# A nanobody against a bacterial thioesterase domain-containing protein

A tryptophan near the N-terminus marks the chosen site on this bacterial thioesterase domain-containing protein. Beside it lies a nonpolar patch, which gives way to strands carrying both acidic and basic side chains.

Target sequence: MHWHETNVTVRFNEADQWGMVWYANYFAYVEVARTEVLESVDLLPNQLVDLGFIAPIIHLECDYKAPARYNQKLTVRLTLLPQDVARLVFAFEIVDAEDRTCMVRGSTHQVLLKSNGTMVYKLKGELEKRIHRLARYFEVGTMH

Starting nanobody (VHH): EVQLVESGGGLVQAGGSLRLSCVASGIIVEDNLLAWYRQPPGNERDWVATIYVNEPFYADSVKGRFTVSRDNAKNTLYLQMNSLEPEDTATYYCWDQNNKIWGQGTLVTVSS

Co-folded model of the target and the binder:
């Protein structure tokens, strides 16, 4: 298994009045990592639309273990979970870049739809090729 | 050193149940992405179930029949297998995705 890692530093405007990263900003950090990976396999949102598909987020999970603070250096760790259906489930963990203390962990769930909004039940064609490249990047076992 | 040791396999009649265990050492199961895979005789190793944080994930072929769970105090991953079918016959492996470590496997045989 491969965890994709990306470093971010908490900016001033990302902390709340308690000095802690506002709970929703962690998903912006996850988005940075997800974008890097999707770009590497030609699955950015605009590229997916060009193939006739969309992949909206339908579910998020986040377990808040410890607060991150202004100017803290964080590592976003991202991996792809195996799925039999046309879904993208990314597991994530955000840790302190130096001591690896876990700040948050969870998952993002995307469903693959045709542009007309109907479900994709079976991967075919160019979409299938790119999803398989994504799976190989993370060394996910056999995806069916 | 990371080790995963499976147990609980055996012979069972169709419709029966088994609970597999994977005892981990050298890792903390709560902190790791852990999964069950199975290898039917003469076939490739197939994904069965994954647990991460509090979320379980299942292959379609086992949804509703199998339950993955963990006991953090015992540092153990479980697979509860109900309504077993002959097609479930395989060697079952515990997998730690973080360290890329397999267990030795436990054989499950489901007779007609």

All structures here, and every gain, loss or tie, come from computation and not from measurement. Numbering runs sequentially along each chain and follows no antibody scheme. Each step modifies the baseline, meaning the best design so far, and is compared with it.

## CDR1 and the tip of CDR2

Step 1 combines L33I and N54R. Binder L33 rests against target W3 and L81, while N54 has no lasting partner. The pair ranks higher and becomes the baseline. I33 keeps the same neighbours, and R54 forms a salt bridge with target D63. That charge pair is a plausible source of the gain, but the substitutions are not tested separately.

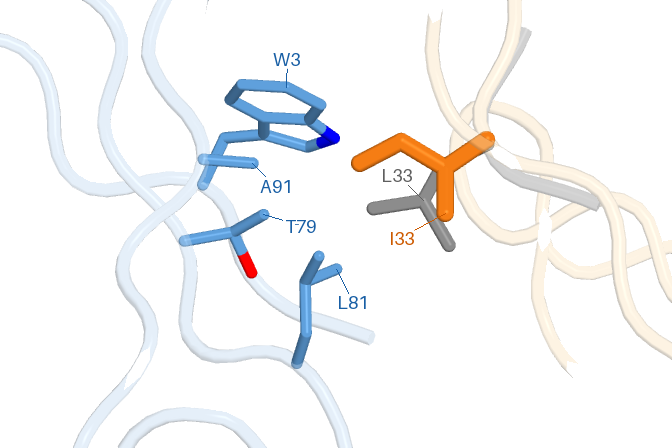
L33I among target W3, T79, L81 and A91, with the old side chain gray, the new one orange and target residues blue. The close-ups each come from a single predicted structure, whose polar contacts are dashed; the description keeps to bonds found in a majority of the models.

Step 2, V53R, replaces a CDR2 valine lying against target R105. The ranking is essentially unchanged, and valine stays. R53 forms salt bridges with target E61 and D63 but also sits close to the positive R105, so attraction and repulsion may cancel.

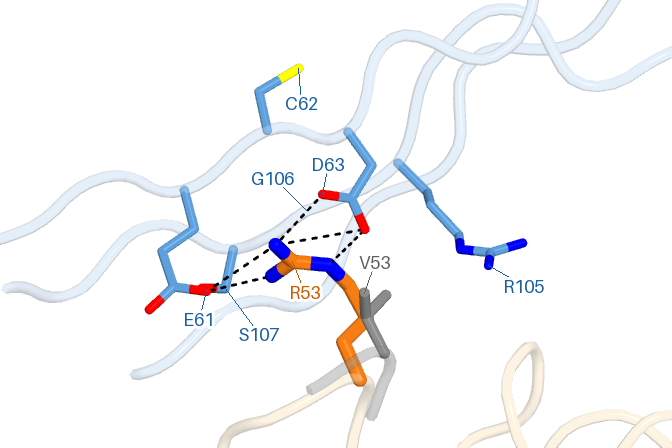
V53R beside target E61, D63 and R105.

## CDR3 at the N-terminal tryptophan

Step 3 makes N98L, where the asparagine only grazes target W3. The variant ranks far lower and is dropped. It cannot be placed reliably on the target, and so light an original contact does not explain so large a loss.

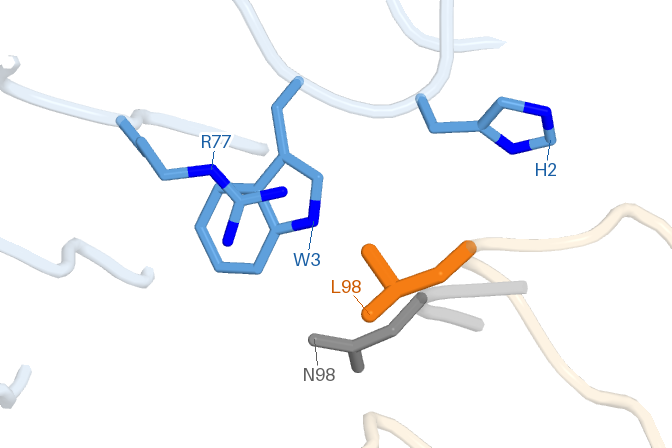
N98L near target H2, W3 and R77.

## CDR2 across the strands

Step 4 is Y52R. The binder's tyrosine lies over target A91 and G106 and hydrogen-bonds to the backbone of F92. Arginine ranks much lower, so tyrosine remains. No dependable complex emerges; a flexible, charged chain is probably a poor replacement for a flat ring on this surface.

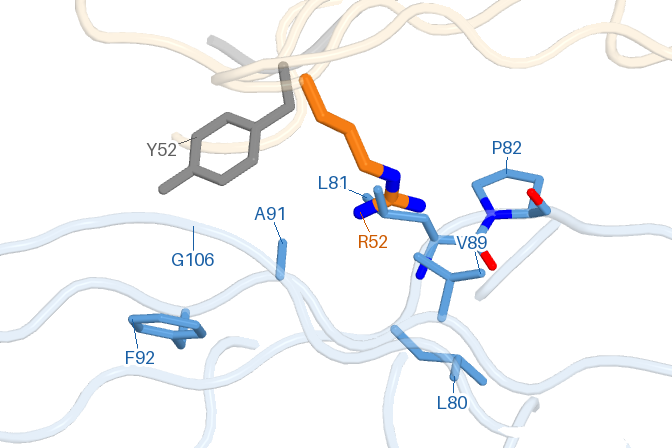
Y52R laid onto the earlier design's pose, with target L81, A91, F92 and G106.

Step 5 brings together D31W, V53Q and F57S. Binder D31 forms a salt bridge with target R105, V53 touches the same arginine, and F57 nestles against target L81, V89 and H109. Predicted binding is far weaker, and all three are discarded. The binding geometry becomes uncertain. Losing a charge pair or an aromatic contact could each be costly, but the blame cannot be divided.

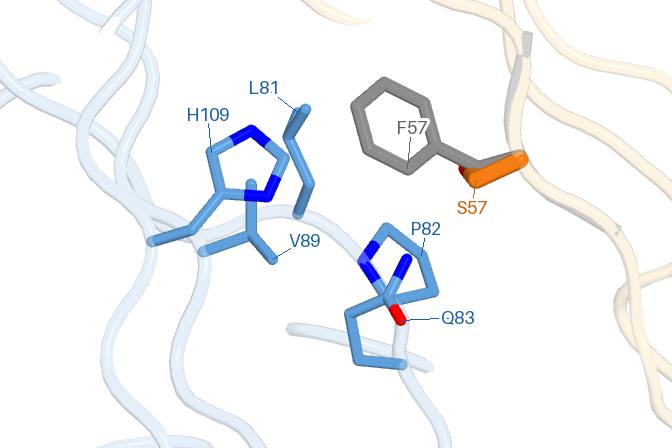
F57S superimposed on the earlier design's pose, with target L81, V89 and H109.

Step 6, Y52F, removes the hydroxyl from the ring that covers target A91 and G106 and bonds to the F92 backbone. It ranks lower and is not kept. F52 still covers those residues and also meets target R105, but the backbone hydrogen bond is gone. A ring alone appears to supply only part of what this position needs.

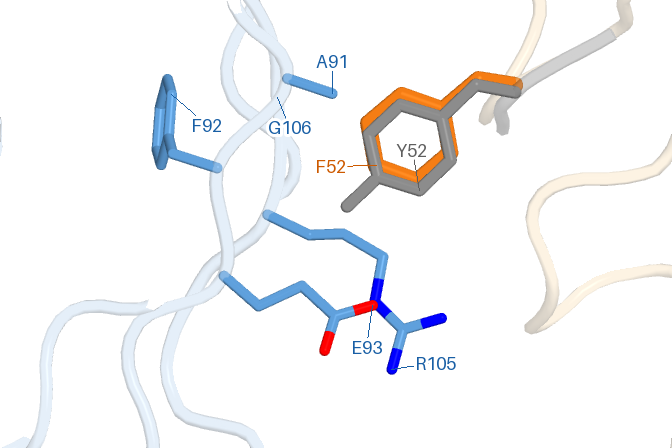
Y52F against target A91, F92, R105 and G106.

Step 7 pairs I33V with Y52N, shortening the side chain on target W3 and L81 and replacing the ring at target A91, F92 and G106. The design falls far below the baseline and is set aside. It has no reliably modelled placement. Loss of the ring is a likely cause, given the other results at position 52, although valine may contribute.

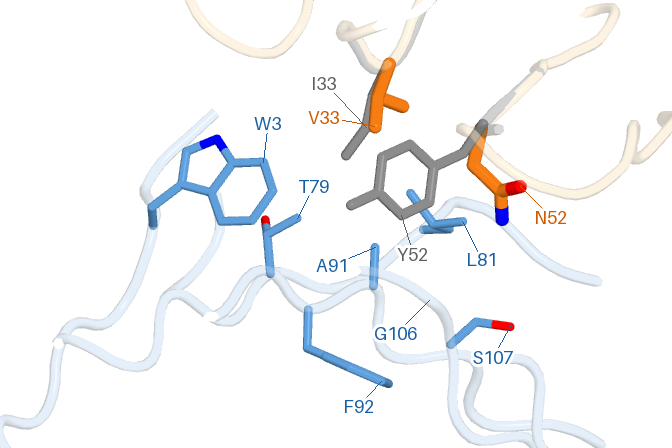
Y52N and I33V laid onto the earlier design's pose, with target W3, L81, A91, F92 and G106.

Step 8, V53D, returns to the valine touching target R105. Aspartate is predicted to bind more tightly and enters the baseline. D53 forms a salt bridge with target K65 and lies against R105 and D63. The basic neighbours plausibly outweigh repulsion from D63, which would also explain why arginine brings no net benefit here.

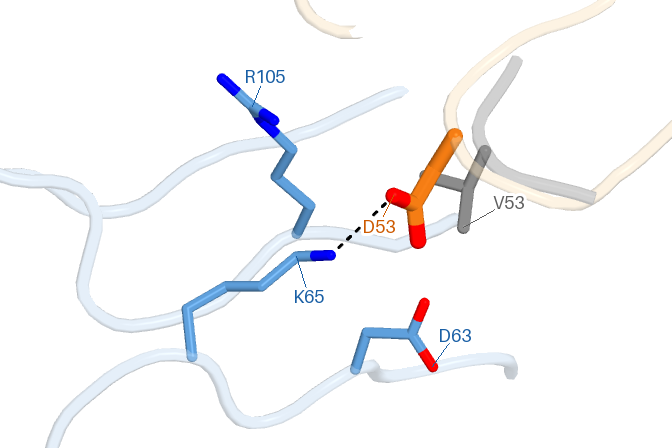
V53D among target D63, K65 and R105.

Step 9 introduces Y52W. In this baseline the tyrosine touches target W3, A91 and R105 and still bonds to the F92 backbone. Tryptophan ranks higher and is carried forward. It keeps the packing partners, reaches target E93 and hydrogen-bonds to the G106 backbone instead. The series suggests a preference for a broad aromatic face with a hydrogen-bond donor: phenylalanine lacks the donor, while arginine and asparagine lack the ring.

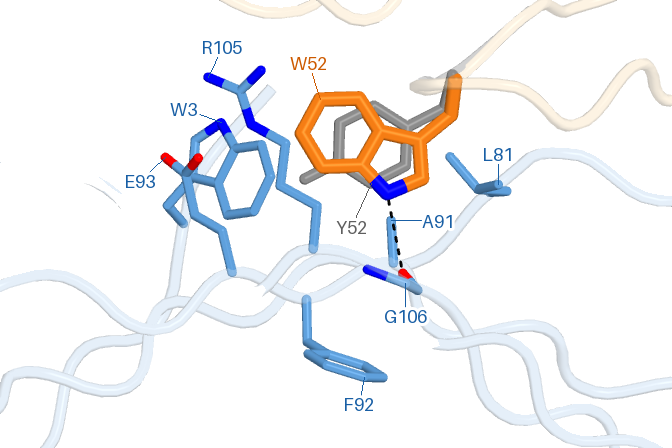
Y52W with target W3, A91, E93, R105 and G106.

## Around target W3 and L81

Step 10 makes T50N at a CDR2 position that just brushes target L81 and P82. The ranking drops, and threonine is retained. N50 is equally peripheral, but packing is lost between binder D31 and target R105, and between binder R54 and target D63. The effect may be indirect, through a shift in the loops.

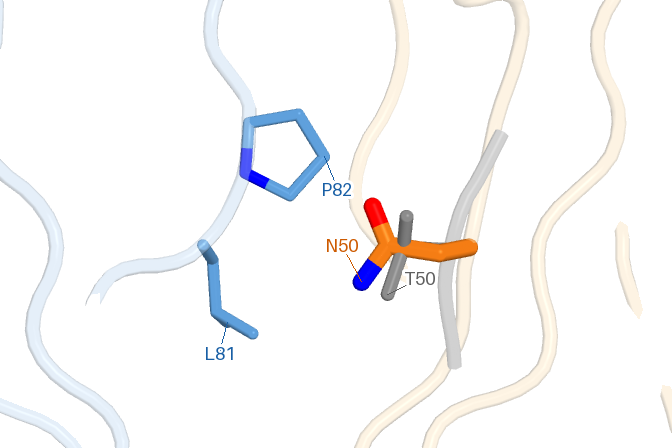
T50N next to target L81 and P82.

Step 11, N98H, changes the CDR3 asparagine, which now rests on target W3. This variant is predicted to bind more weakly and is dropped. H98 adds a hydrogen bond to W3, yet the salt bridge from binder K100 to target E139 disappears, as does the packing of binder R54 against target D63. Since leucine also fares poorly, the loop may need a compact polar residue here.

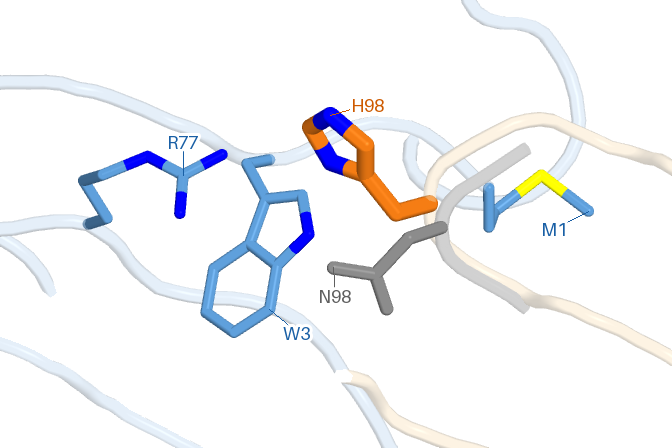
N98H beside target M1, W3 and R77.

In step 12, I33M replaces the CDR1 isoleucine contacting target W3 and L81. Methionine ranks far lower, leaving the baseline intact. M33 keeps both contacts and extends to target T79, while binder D31, W47 and R54 each lose some packing. The longer chain may disturb how the nanobody sits, though the contacts hardly account for the size of the fall.

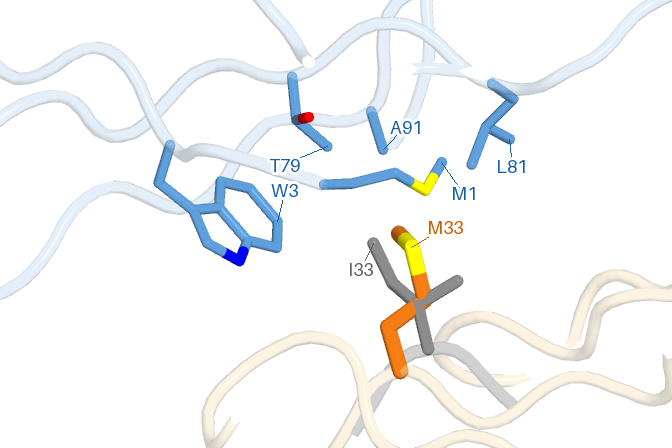
I33M among target W3, T79, L81 and A91.

## CDR3 and the target's chain ends

Step 13 is Q97H. The glutamine touches target M1 and hydrogen-bonds to the backbone of target L80. The result is about level with the baseline, which keeps glutamine. H97 packs against and hydrogen-bonds to target T79, and the binder gains contacts with target H2 and M143, but its K100 loses target M1 and E139. These exchanges seem to balance.

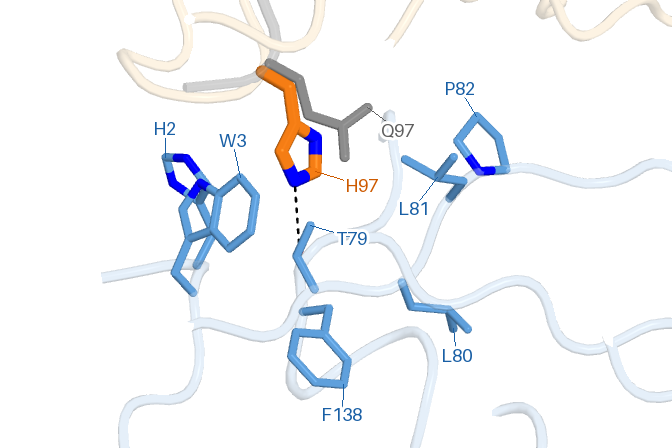
Q97H near target H2, W3, T79 and L80.

Step 14 combines P56T, Q97H and K100Q. Binder P56, in CDR2, has no stable target contact; Q97 meets target M1 and L80; and K100 touches M1 and forms a salt bridge with target E139. Together they rank higher and form the new baseline. H97 lies against target M1, W3 and T79, hydrogen-bonding to the threonine. Q100 only skims the target, and T56 has no steady partner. Because Q97H alone is neutral, the gain presumably involves one or both companions, perhaps by helping the histidine settle against W3.

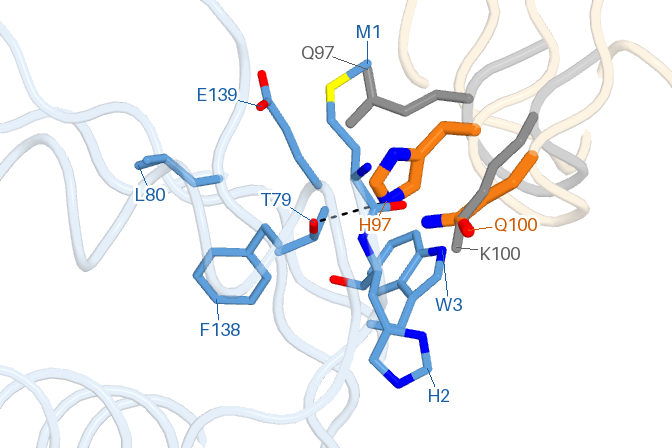
Q97H and K100Q with target M1, W3, T79 and E139.

## The charged strands and the V89 patch

Step 15 makes D31R, R54A and F57W. Binder D31 and R54 form salt bridges with target R105 and D63 respectively, and F57 contacts target L81, V89 and H109. The combination is predicted to bind much more weakly and is rejected. Neither R31 nor A54 holds a steady contact, W57 misses V89, and binder W52 loses its backbone hydrogen bond. The broken charge pairs and the bulkier ring could all contribute.

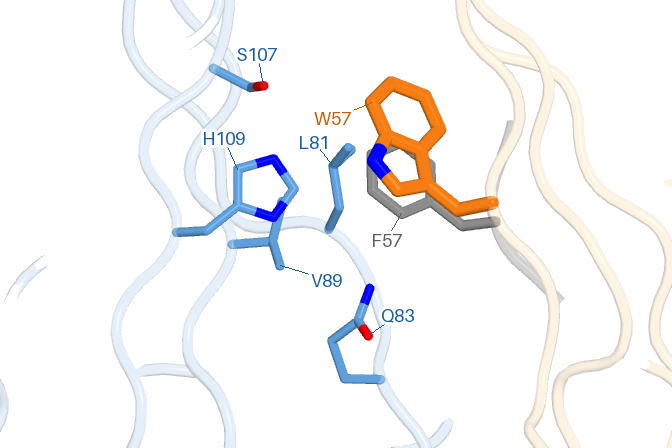
F57W against target L81, V89 and H109.

## The interface as a whole

The best design is the baseline from step 14, carrying L33I, Y52W, V53D, N54R, P56T, Q97H and K100Q. It ranks far above the starting nanobody, and its interface is predicted with confidence.

Final sequence: EVQLVESGGGLVQAGGSLRLSCVASGIIVEDNILAWYRQPPGNERDWVATIWDRETFYADSVKGRFTVSRDNAKNTLYLQMNSLEPEDTATYYCWDHNNQIWGQGTLVTVSS

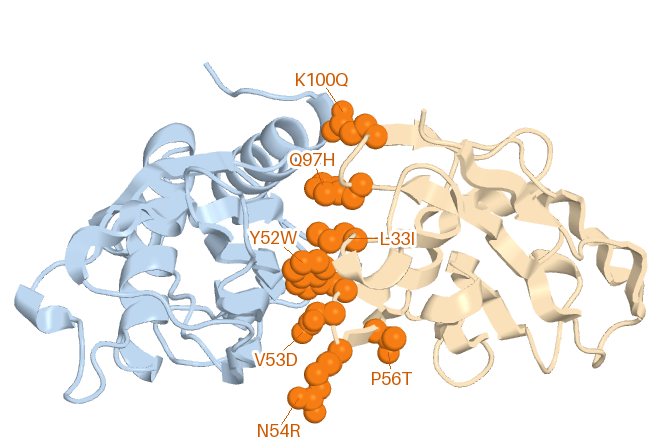
The whole final complex, with the target pale blue, the binder pale orange and side chains that differ from the start as orange spheres.

The predictions favor an interface centred on CDR2, with an aromatic hydrogen-bond donor at binder position 52, preferably tryptophan, over target A91 and the neighbouring backbone. Around it, the favored design places a branched aliphatic residue at 33 against target W3 and L81, and phenylalanine at 57 against target L81, V89 and H109. Its charges complement the strands: binder D31 pairs with target R105, D53 with K65, and R54 with D63. In CDR3, it keeps asparagine at 98 and gains from histidine at 97 only in combination.

The evidence for positions 31, 54 and 57 comes from grouped substitutions, and the contacts of binder W47, E55 and D60 remain untested. The predictions most clearly disfavor removing the ring or donor at 52, methionine at 33, asparagine at 50, and leucine or histidine at 98.